Client: The target is a bacterial heavy-metal-associated domain-containing protein: MNDTALKNKVIQTLLDIIPHLEIAHHIPGRIRLRISFSGIESLQGVDLGNHVNQIPGILSVRVNALALSAVVEYDPERLDPGLWEALAGLKDRPEQTKEVVDRLLALWG

My starting nanobody, numbered sequentially along its chain, is: QVQLVESGGGLVQAEGSLRLSCLVSGDLFEYSQFGWYRQAPGKQREFVARILVSGITSYADSVRGRFTISKDNSKKTLYLQMGSLQPEDTAVYYCRLEGSPEYWGQGTQVTVSS

The predicted pose of the binder on its target:
Amino acid sequence: MNDTALKNKVIQTLLDIIPHLEIAHHIPGRIRLRISFSGIESLQGVDLGNHVNQIPGILSVRVNALALSAVVEYDPERLDPGLWEALAGLKDRPEQTKEVVDRLLALWG
Amino acid sequence: QVQLVESGGGLVQAEGSLRLSCLVSGDLFEYSQFGWYRQAPGKQREFVARILVSGITSYADSVRGRFTISKDNSKKTLYLQMGSLQPEDTAVYYCRLEGSPEYWGQGTQVTVSS
């Protein structure tokens, strides 16, 4: 898979989960994410952990599958904390999706 | 604003095939999840198939193995390929932008004769 295809796969996976994604707690460099119960059936077959690790700036991902949550540690100098807030807000502001995707793609560039 | 327009419905004999299309307006197609639903006379609308942004698909048990959902981002079009059609597949078929109660197509009638 070339770099463009890999980036597209990561973006598509994030967009699969965003309608079900909640921020439980966030400080610069550390974010706790949760998937709402509505996502359990809808996200069957999605590999939630595999593609997130490939986002530049992510340092670690710790998943709690029973709680449908993950703690992500990241470098806030590389990955803007505001980008997480923008991603989680897309279900409420879908018109901003293209702009936020462009910000994500810029991480690789 | 998003608009969804179904086409491809019609009358088909049992065991036949039919392909439905759903043209989606706007610039959110490649970022959205879509589904097909159907409603037979006297019945509640039911889920048929769903496709995620990534292309992962899921199906109702009653159609698994006979129907295939797909999409073409360049044409902003969602498809439902229906094979091995039976009279109980007779219904109005709707496409939907998932996650929103407001974005449904107008429906296209599929009638399967015995």
């Amino acid at each position: 898979m070339n770099d463009t295809a890999l980036k597209n796969k990561v973006i598509q996976t994030l967009l699969d989960i965003i309608p079900h994604l909640e921020i439980a707690h966030h400080i610069p460099g550390r974010i706790r994410l949760r998937i709402s119960f509505s996502g359990i059936e809808s996200l069957q077959g999605v590999d939630l952990g595999n593609h997130v690790n490939q986002i530049p700036g992510i340092l670690s991902v710790r998943v709690n599958a029973l709680a449908l949550s993950a703690v992500v540690e990241y470098d806030p100098e590389r990955l803007d904390p505001g980008l997480w807030e923008a991603l989680a807000g897309l279900k409420d502001r879908p018109e901003q999706t293209k702009e936020v995707v462009d910000r994500l793609l810029a991480l690789w560039g | 604003q998003v608009q969804l327009v179904e086409s491809g419905g019609g009358l088909v004999q049992a065991e036949g095939s039919l392909r439905l299309s759903c043209l989606v307006s706007g610039d959110l197609f490649e970022y959205s999840q879509f589904g097909w639903y159907r409603q037979a006379p006297g019945k509640q609308r039911e889920f048929v198939a769903r496709i995620l942004v990534s292309g992962i698909t899921s199906y109702a048990d009653s159609v698994r193995g006979r129907f295939t959902i797909s999409k073409d981002n360049s044409k902003k079009t969602l498809y439902l390929q229906m094979g091995s059609l039976q009279p109980e597949d007779t219904a109005v078929y709707y496409c939907r932008l998932e996650g929103s109660p407001e974005y449904w197509g107008q429906g296209t009638q599929v009638t399967v004769s015995s």

Consultant: All the structures and binding effects I describe are inferred by computation, not observed.

Client: True or false: the Tyr31→Leu, Gln33→Pro, Val53→Ser mutant would outperform the starting reference.

Consultant: False, it is predicted to do far worse. In the reference, binder Tyr31 lies against target Leu15, Thr97, Lys98 and Val101. Binder Val53 touches target Gln12 and Leu15, and both it and Gln33 hydrogen-bond to target Asp16. Shrinking Tyr31 and Val53 may remove important nonpolar surface, but the mutant has no reliable pose to inspect.

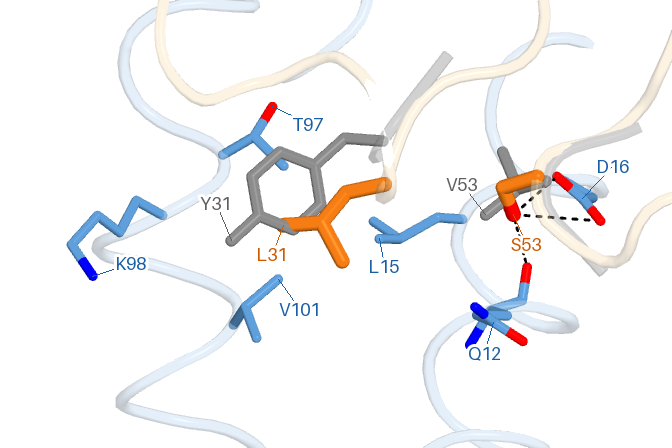
Tyr31→Leu and Val53→Ser near target Leu15, Asp16 and Thr97, with old side chains gray, new ones orange and target residues blue. In every panel, a dashed line is a polar contact in that particular model; the text follows the consensus of the predictions, so the two can differ.

Client: Is Ser100→Gly worth synthesizing if I want tighter binding?

Consultant: Likely yes: predicted binding improves, making this the reference. Binder Ser100, in CDR3, has no consistent target contact, and glycine only grazes target Lys91. That hardly explains the gain, though glycine's backbone freedom may help the loop settle.

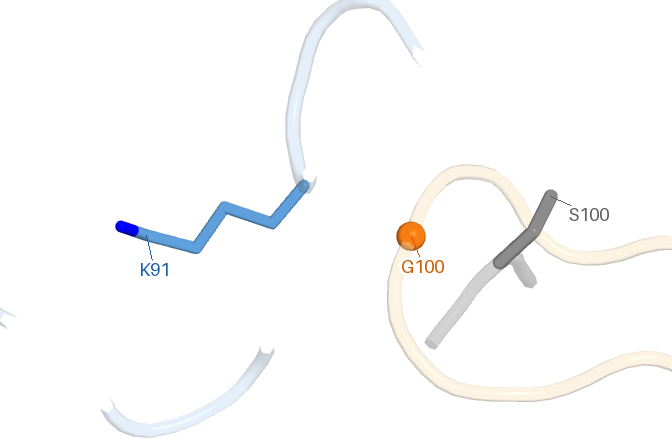
Ser100→Gly near target Lys91, with the old binder laid onto the new pose.

Client: Does Tyr31→Phe, Val53→Ile, Ser54→Gly bind more tightly or more loosely than the reference?

Consultant: Far more loosely, by prediction, and no dependable pose emerges. The substitutions look mild, but they remove Tyr31's hydroxyl, enlarge the side chain beside target Gln12 and Leu15, and delete the Ser54 hydroxyl that bonds to target Asp16. Any of these could matter.

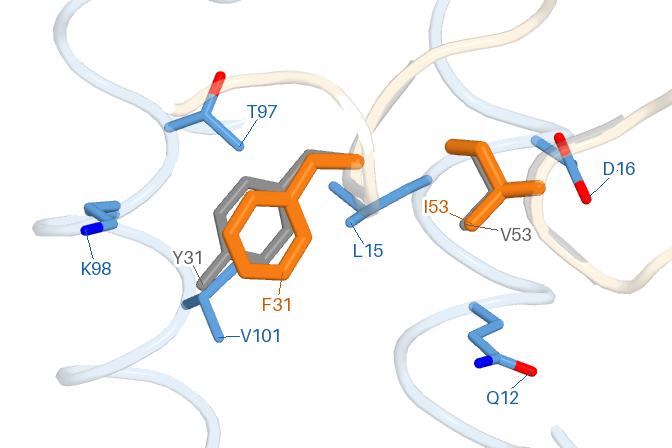
Tyr31→Phe and Val53→Ile near target Gln12, Leu15 and Lys98.

Client: Would Tyr31→Gln, Leu52→Lys, Gly99→Tyr bind any differently?

Consultant: Yes, much more weakly in the model, with no settled pose. The mutant gives up the aromatic ring at 31 and the leucine resting on target Asp16. It also adds bulk where binder Gly99 skims target Pro19 and Lys91, which might crowd the loop.

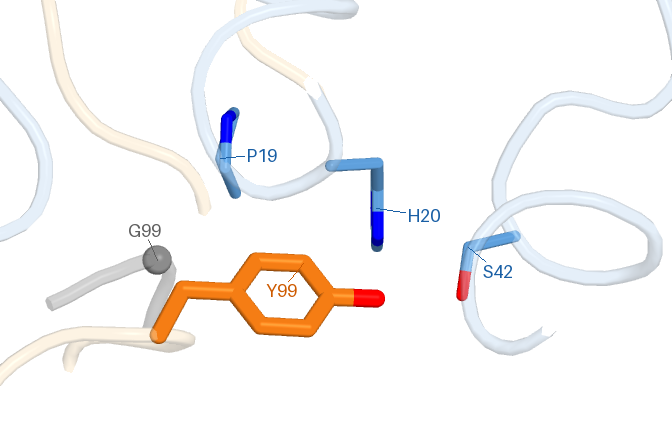
Gly99→Tyr laid onto the earlier pose, near target Pro19, His20 and Ser42.

Client: True or false: Gln33→Pro, Ser54→Thr, Pro101→Arg would beat the reference.

Consultant: True, it is predicted to, and it becomes the reference. Binder residue 33 trades hydrogen bonds to the backbone of target Leu15 and Asp16 for packing against target Pro19. Thr54 keeps the Asp16 bonds and touches target Gln12 and Thr13. Where Pro101 rested on target Pro94, Arg101 forms a salt bridge with target Asp92 and a backbone hydrogen bond with Lys91. Binder Val2 and Asp27 also gain contacts.

The charge pairing is a plausible benefit, though the substitutions share the credit. Evidently Pro33 alone need not explain the first mutant's result.

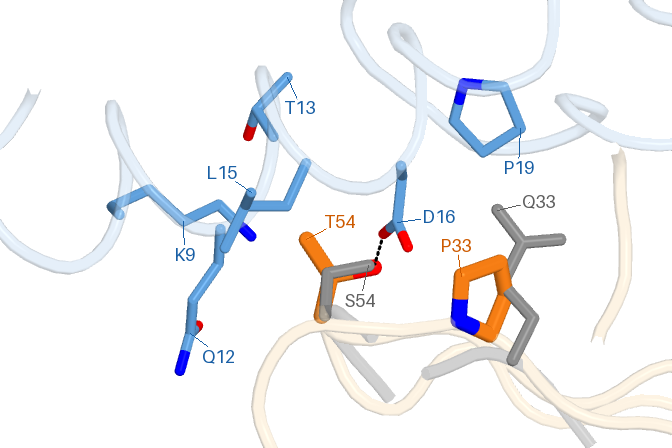
Ser54→Thr and Gln33→Pro near target Gln12, Thr13, Asp16 and Pro19.

Client: Is Leu52→Trp, Val53→Gly, Gly100→Asp worth making?

Consultant: No, it is expected to bind far worse and has no trustworthy pose. Tryptophan may be too large for leucine's place against target Asp16, glycine removes the side chain covering target Gln12 and Leu15, and aspartate could restrict CDR3 near target Lys91. I cannot separate these effects.

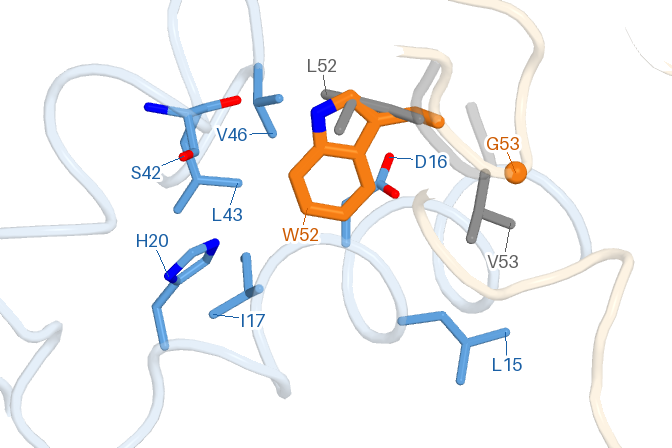
Leu52→Trp and Val53→Gly laid onto the earlier pose, near target Leu15, Asp16 and Val46.

Client: Is Leu28→Glu, Gly100→Ser, Tyr103→Asp tighter or looser?

Consultant: Much looser, according to the prediction. Binder Leu28 and Tyr103 both pack against target Pro94. Glu28 keeps only the Thr97 contact, Asp103 merely brushes Pro94, and binder Val2 loses target Glu95. Carboxylates probably cover a nonpolar proline ring poorly. Ser100, which makes only glancing contacts, also undoes an earlier gain.

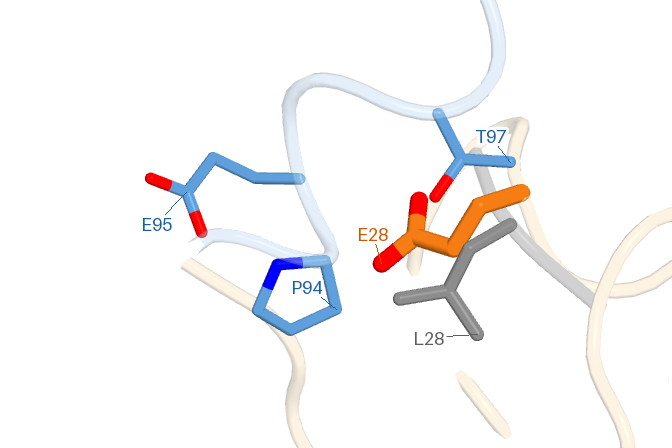
Leu28→Glu near target Pro94, Glu95 and Thr97.

Client: Would Leu28→Ile, Thr54→Ser, Thr57→Ile change the binding?

Consultant: Yes, it is predicted to be stronger, and all three carry into the new reference. Ile28 keeps target Thr97 but leaves Pro94. Ser54 gives up target Thr13 while retaining the Asp16 bonds, and neither residue at 57 steadily touches the target.

Those contacts don't explain the gain. A new backbone hydrogen bond between binder Gly100 and target Pro19 might. Binder Arg101 keeps its salt bridge, although it now lies near the similarly charged target Lys91.

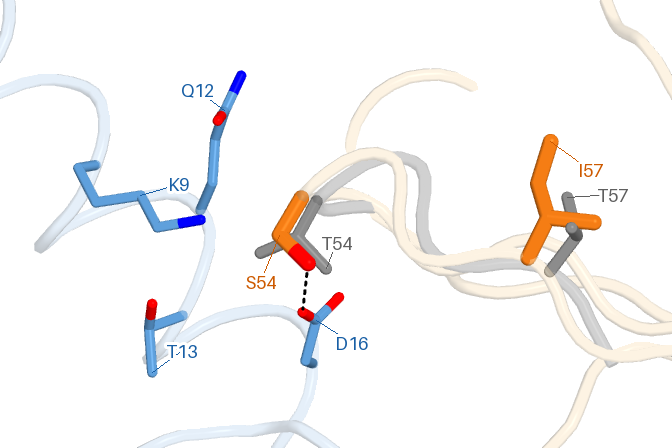
Thr54→Ser and Thr57→Ile, with target Gln12, Thr13 and Asp16.

Client: True or false: Val53→Gly alone would outperform the reference.

Consultant: False, its predicted binding is far weaker. The backbone bond to target Asp16 survives, but the packing on Gln12 and Leu15 goes. Binder Tyr31 slips from target Thr97 and Lys98 toward Ile11 and Gln12, and Pro33 loses target Pro19. This CDR2 valine seems both to cover the target helix and to keep CDR1 in position.

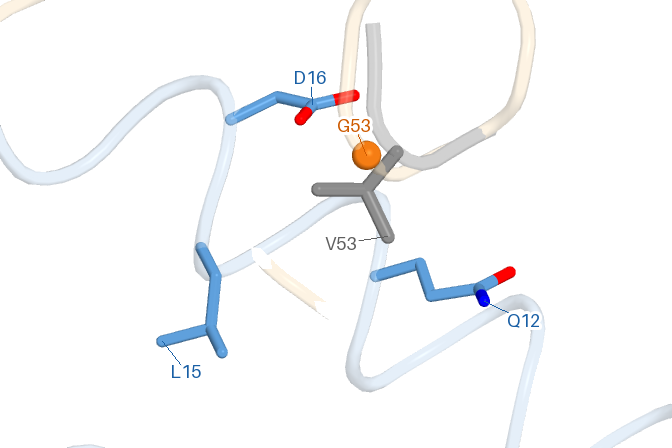
Val53→Gly near target Gln12, Leu15 and Asp16.

Client: Should I synthesize Ser54→Asn, Gly99→Phe, Arg101→Tyr?

Consultant: No, the model has it binding far worse. Phe99 adds packing on target Ile18, Pro19, Leu90 and Pro94, but Asn54 keeps only the backbone bond to target Asp16, and Tyr101 forfeits the Asp92 salt bridge. Binder Ile28, Pro33 and Arg50 also lose contacts. The added hydrophobic surface apparently cannot make up for these losses.

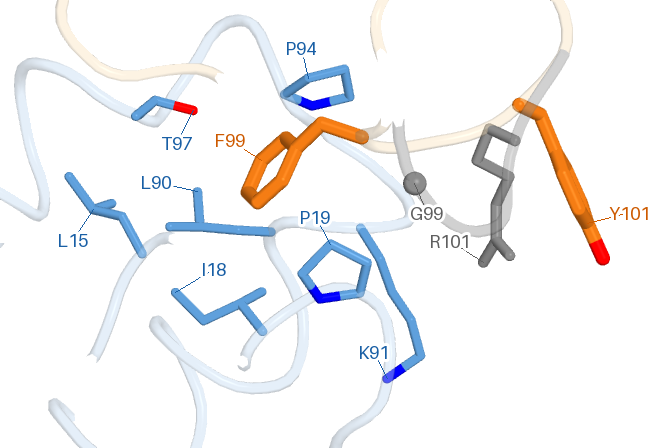
Gly99→Phe and Arg101→Tyr near target Pro19, Leu90 and Lys91, with the old binder laid onto the new pose.

Client: Does Tyr31→Arg, Arg50→Leu, Ile56→Thr tighten or loosen binding?

Consultant: It is predicted to loosen it greatly, leaving no clear pose. Arginine would put a positive charge by target Lys98 and the nonpolar Leu15 and Val101, probably a poor setting. The other substitutions replace the binder side chains resting on target Ser42 and Val46, so they may contribute too.

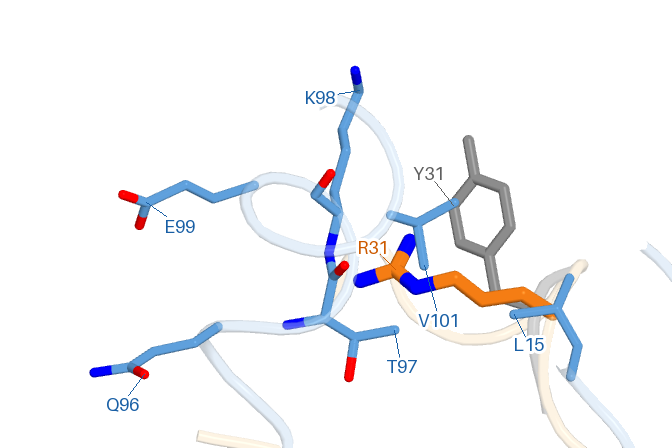
Tyr31→Arg laid onto the earlier pose, near target Leu15, Lys98 and Val101.

Client: Would Leu52→Ala alone make any difference?

Consultant: Yes, computed binding is much weaker. Leucine packs against target Asp16, which alanine scarcely reaches. Binder Val2, Tyr31 and Pro33 lose target Pro94, Lys98 and Pro19 respectively, despite extra hydrogen bonds from Arg101. I infer that leucine's bulk helps seat the whole interface, even though its partner is charged.

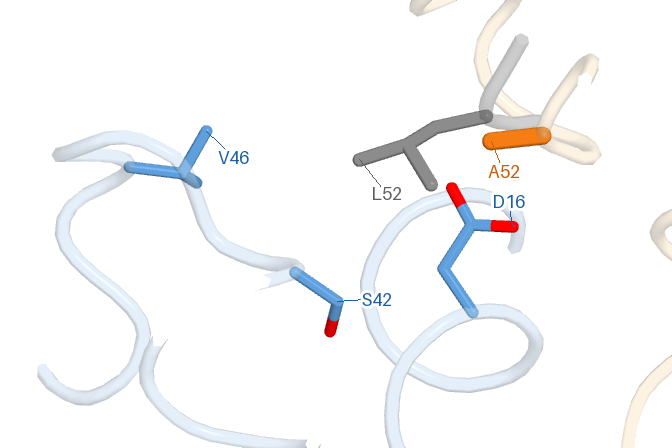
Leu52→Ala near target Asp16, Ser42 and Val46.

Client: True or false: Ile28→Leu, Pro33→Ala, Ser54→Thr would do better than the reference.

Consultant: False, it is predicted to bind worse, though the drop is not drastic. Leu28 regains target Pro94 and Thr54 regains Thr13, but Ala33 loses target Pro19, as does the Gly100 backbone. Leu28 and Thr54 both served in an earlier reference, so losing the hold on Pro19 is a reasonable suspect, though unproven.

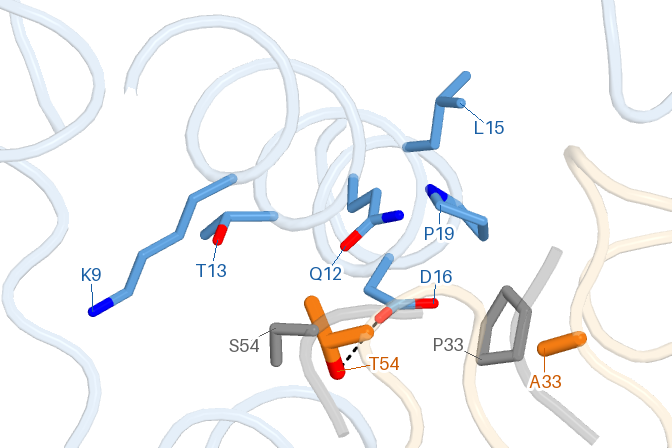
Ser54→Thr and Pro33→Ala near target Thr13, Asp16 and Pro19.

Client: Is Ile28→Phe, Tyr31→Ala, Arg50→Lys worth synthesizing?

Consultant: No, expect far weaker binding. Phe28 adds target Pro94 to its Thr97 contact, but Ala31 only grazes target Leu15 and Thr97 and misses Lys98 and Val101. Lys50 hardly reaches target Ser42, and binder Ile56 leaves Val46. A ring at 28 apparently cannot offset the emptied tyrosine site and these other losses.

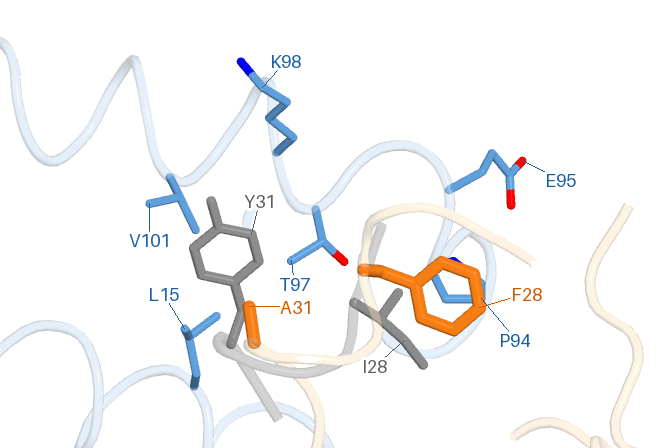
Tyr31→Ala and Ile28→Phe near target Leu15, Pro94, Thr97 and Val101.

Client: Would Asp27→Leu, Ile28→Tyr, Gly99→Ser bind more tightly or more loosely?

Consultant: Far more loosely in the prediction, and the pose moves. Leu27 loses aspartate's contact with the oppositely charged target Lys98, while Ser99 just brushes target Lys91. Tyr28 spreads over target Thr97, Lys98 and Val101, and binder Tyr31 shifts toward target Asn8, Ile11 and Gln12. The new ring may be displacing Tyr31 in this combination.

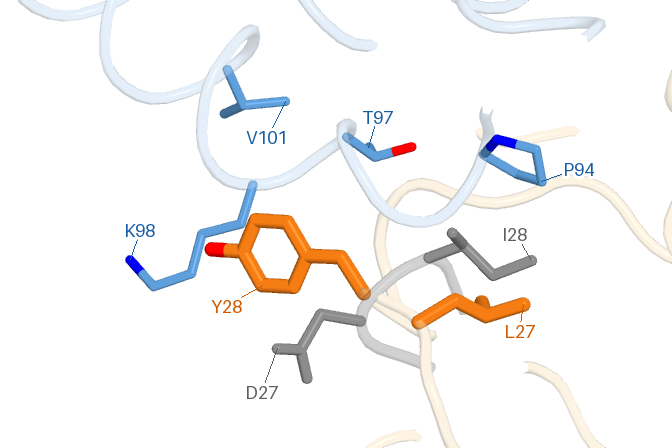
Ile28→Tyr and Asp27→Leu near target Pro94, Thr97, Lys98 and Val101.

Client: Would Ile28→Tyr, Val53→Asn, Arg101→Tyr bind differently from the reference?

Consultant: Yes, it is modelled as much weaker. Here Tyr28 touches only target Thr97, as isoleucine does, so displacement is no general explanation. Polar Asn53 keeps target Leu15 and the Asp16 bond but loses Gln12. Tyr101 bonds to the backbone of target Leu90 and packs nearby, yet lacks the Asp92 salt bridge. Both mutants with Tyr101 lose that bridge, suggesting the charge matters, though neither isolates it.

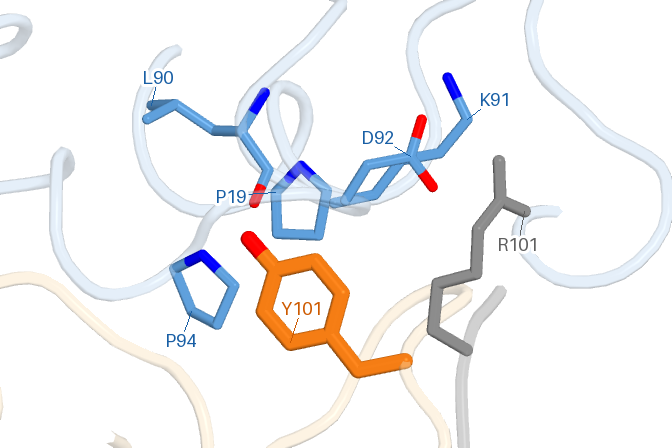
Arg101→Tyr near target Leu90, Lys91, Asp92 and Pro94.

Client: True or false: Arg50→Asn, Ser54→Tyr, Ile56→Trp would outperform the reference.

Consultant: False, it is predicted to fall far short, with no convincing pose. Asparagine may not reach target Ser42, tyrosine is unlikely to reproduce serine's close bond to target Asp16, and tryptophan may crowd the spot where isoleucine meets target Val46.

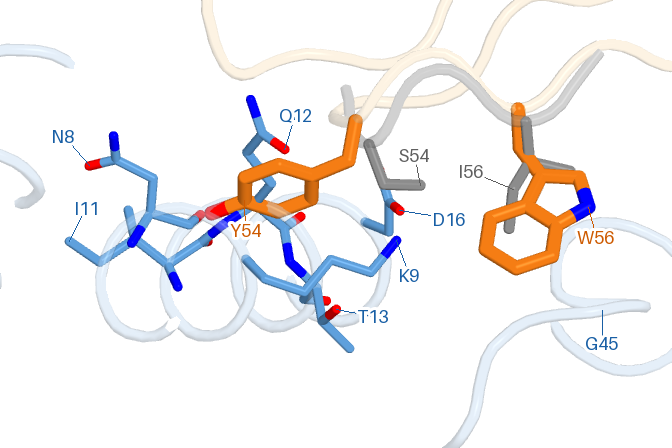
Ser54→Tyr and Ile56→Trp laid onto the earlier pose, near target Gln12, Asp16 and Gly45.

Client: Which design is best overall?

Consultant: The standing reference, carrying Leu28→Ile, Gln33→Pro, Thr57→Ile, Ser100→Gly and Pro101→Arg. It is predicted to bind far better than the start, with a confidently modelled interface: QVQLVESGGGLVQAEGSLRLSCLVSGDIFEYSPFGWYRQAPGKQREFVARILVSGIISYADSVRGRFTISKDNSKKTLYLQMGSLQPEDTAVYYCRLEGGREYWGQGTQVTVSS

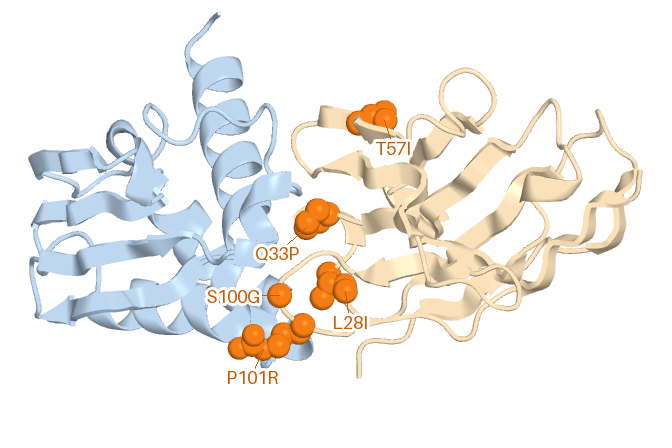
The final complex, with the target pale blue, the binder pale orange and the side chains that differ from the start as orange spheres.

Client: What does this target want from a binder?

Consultant: The predictions favor a closely fitting CDR2 around target Gln12, Leu15 and Asp16. That means leucine at binder position 52, valine at 53, and a small hydroxyl side chain, serine or threonine, at 54. The evidence is clearest for 52 and 53, where trimming either alone is very costly.

In CDR1, they favor Tyr31 spanning target Leu15, Thr97, Lys98 and Val101, an aliphatic residue at 28 against Thr97, and Pro33 against Pro19. In CDR3, they favor Gly100, whose backbone can bond to target Pro19, and Arg101 pairing with Asp92. Binder Asp27, Arg50, Ile56 and Tyr103 complete the rim, against target Lys98, Ser42, Val46 and Pro94.

They argue against shrinking 52 or 53 and, from combined substitutions only, against replacing Tyr31 or Gly99, putting large rings at 28, 52, 54 or 56, and placing acids beside target Pro94.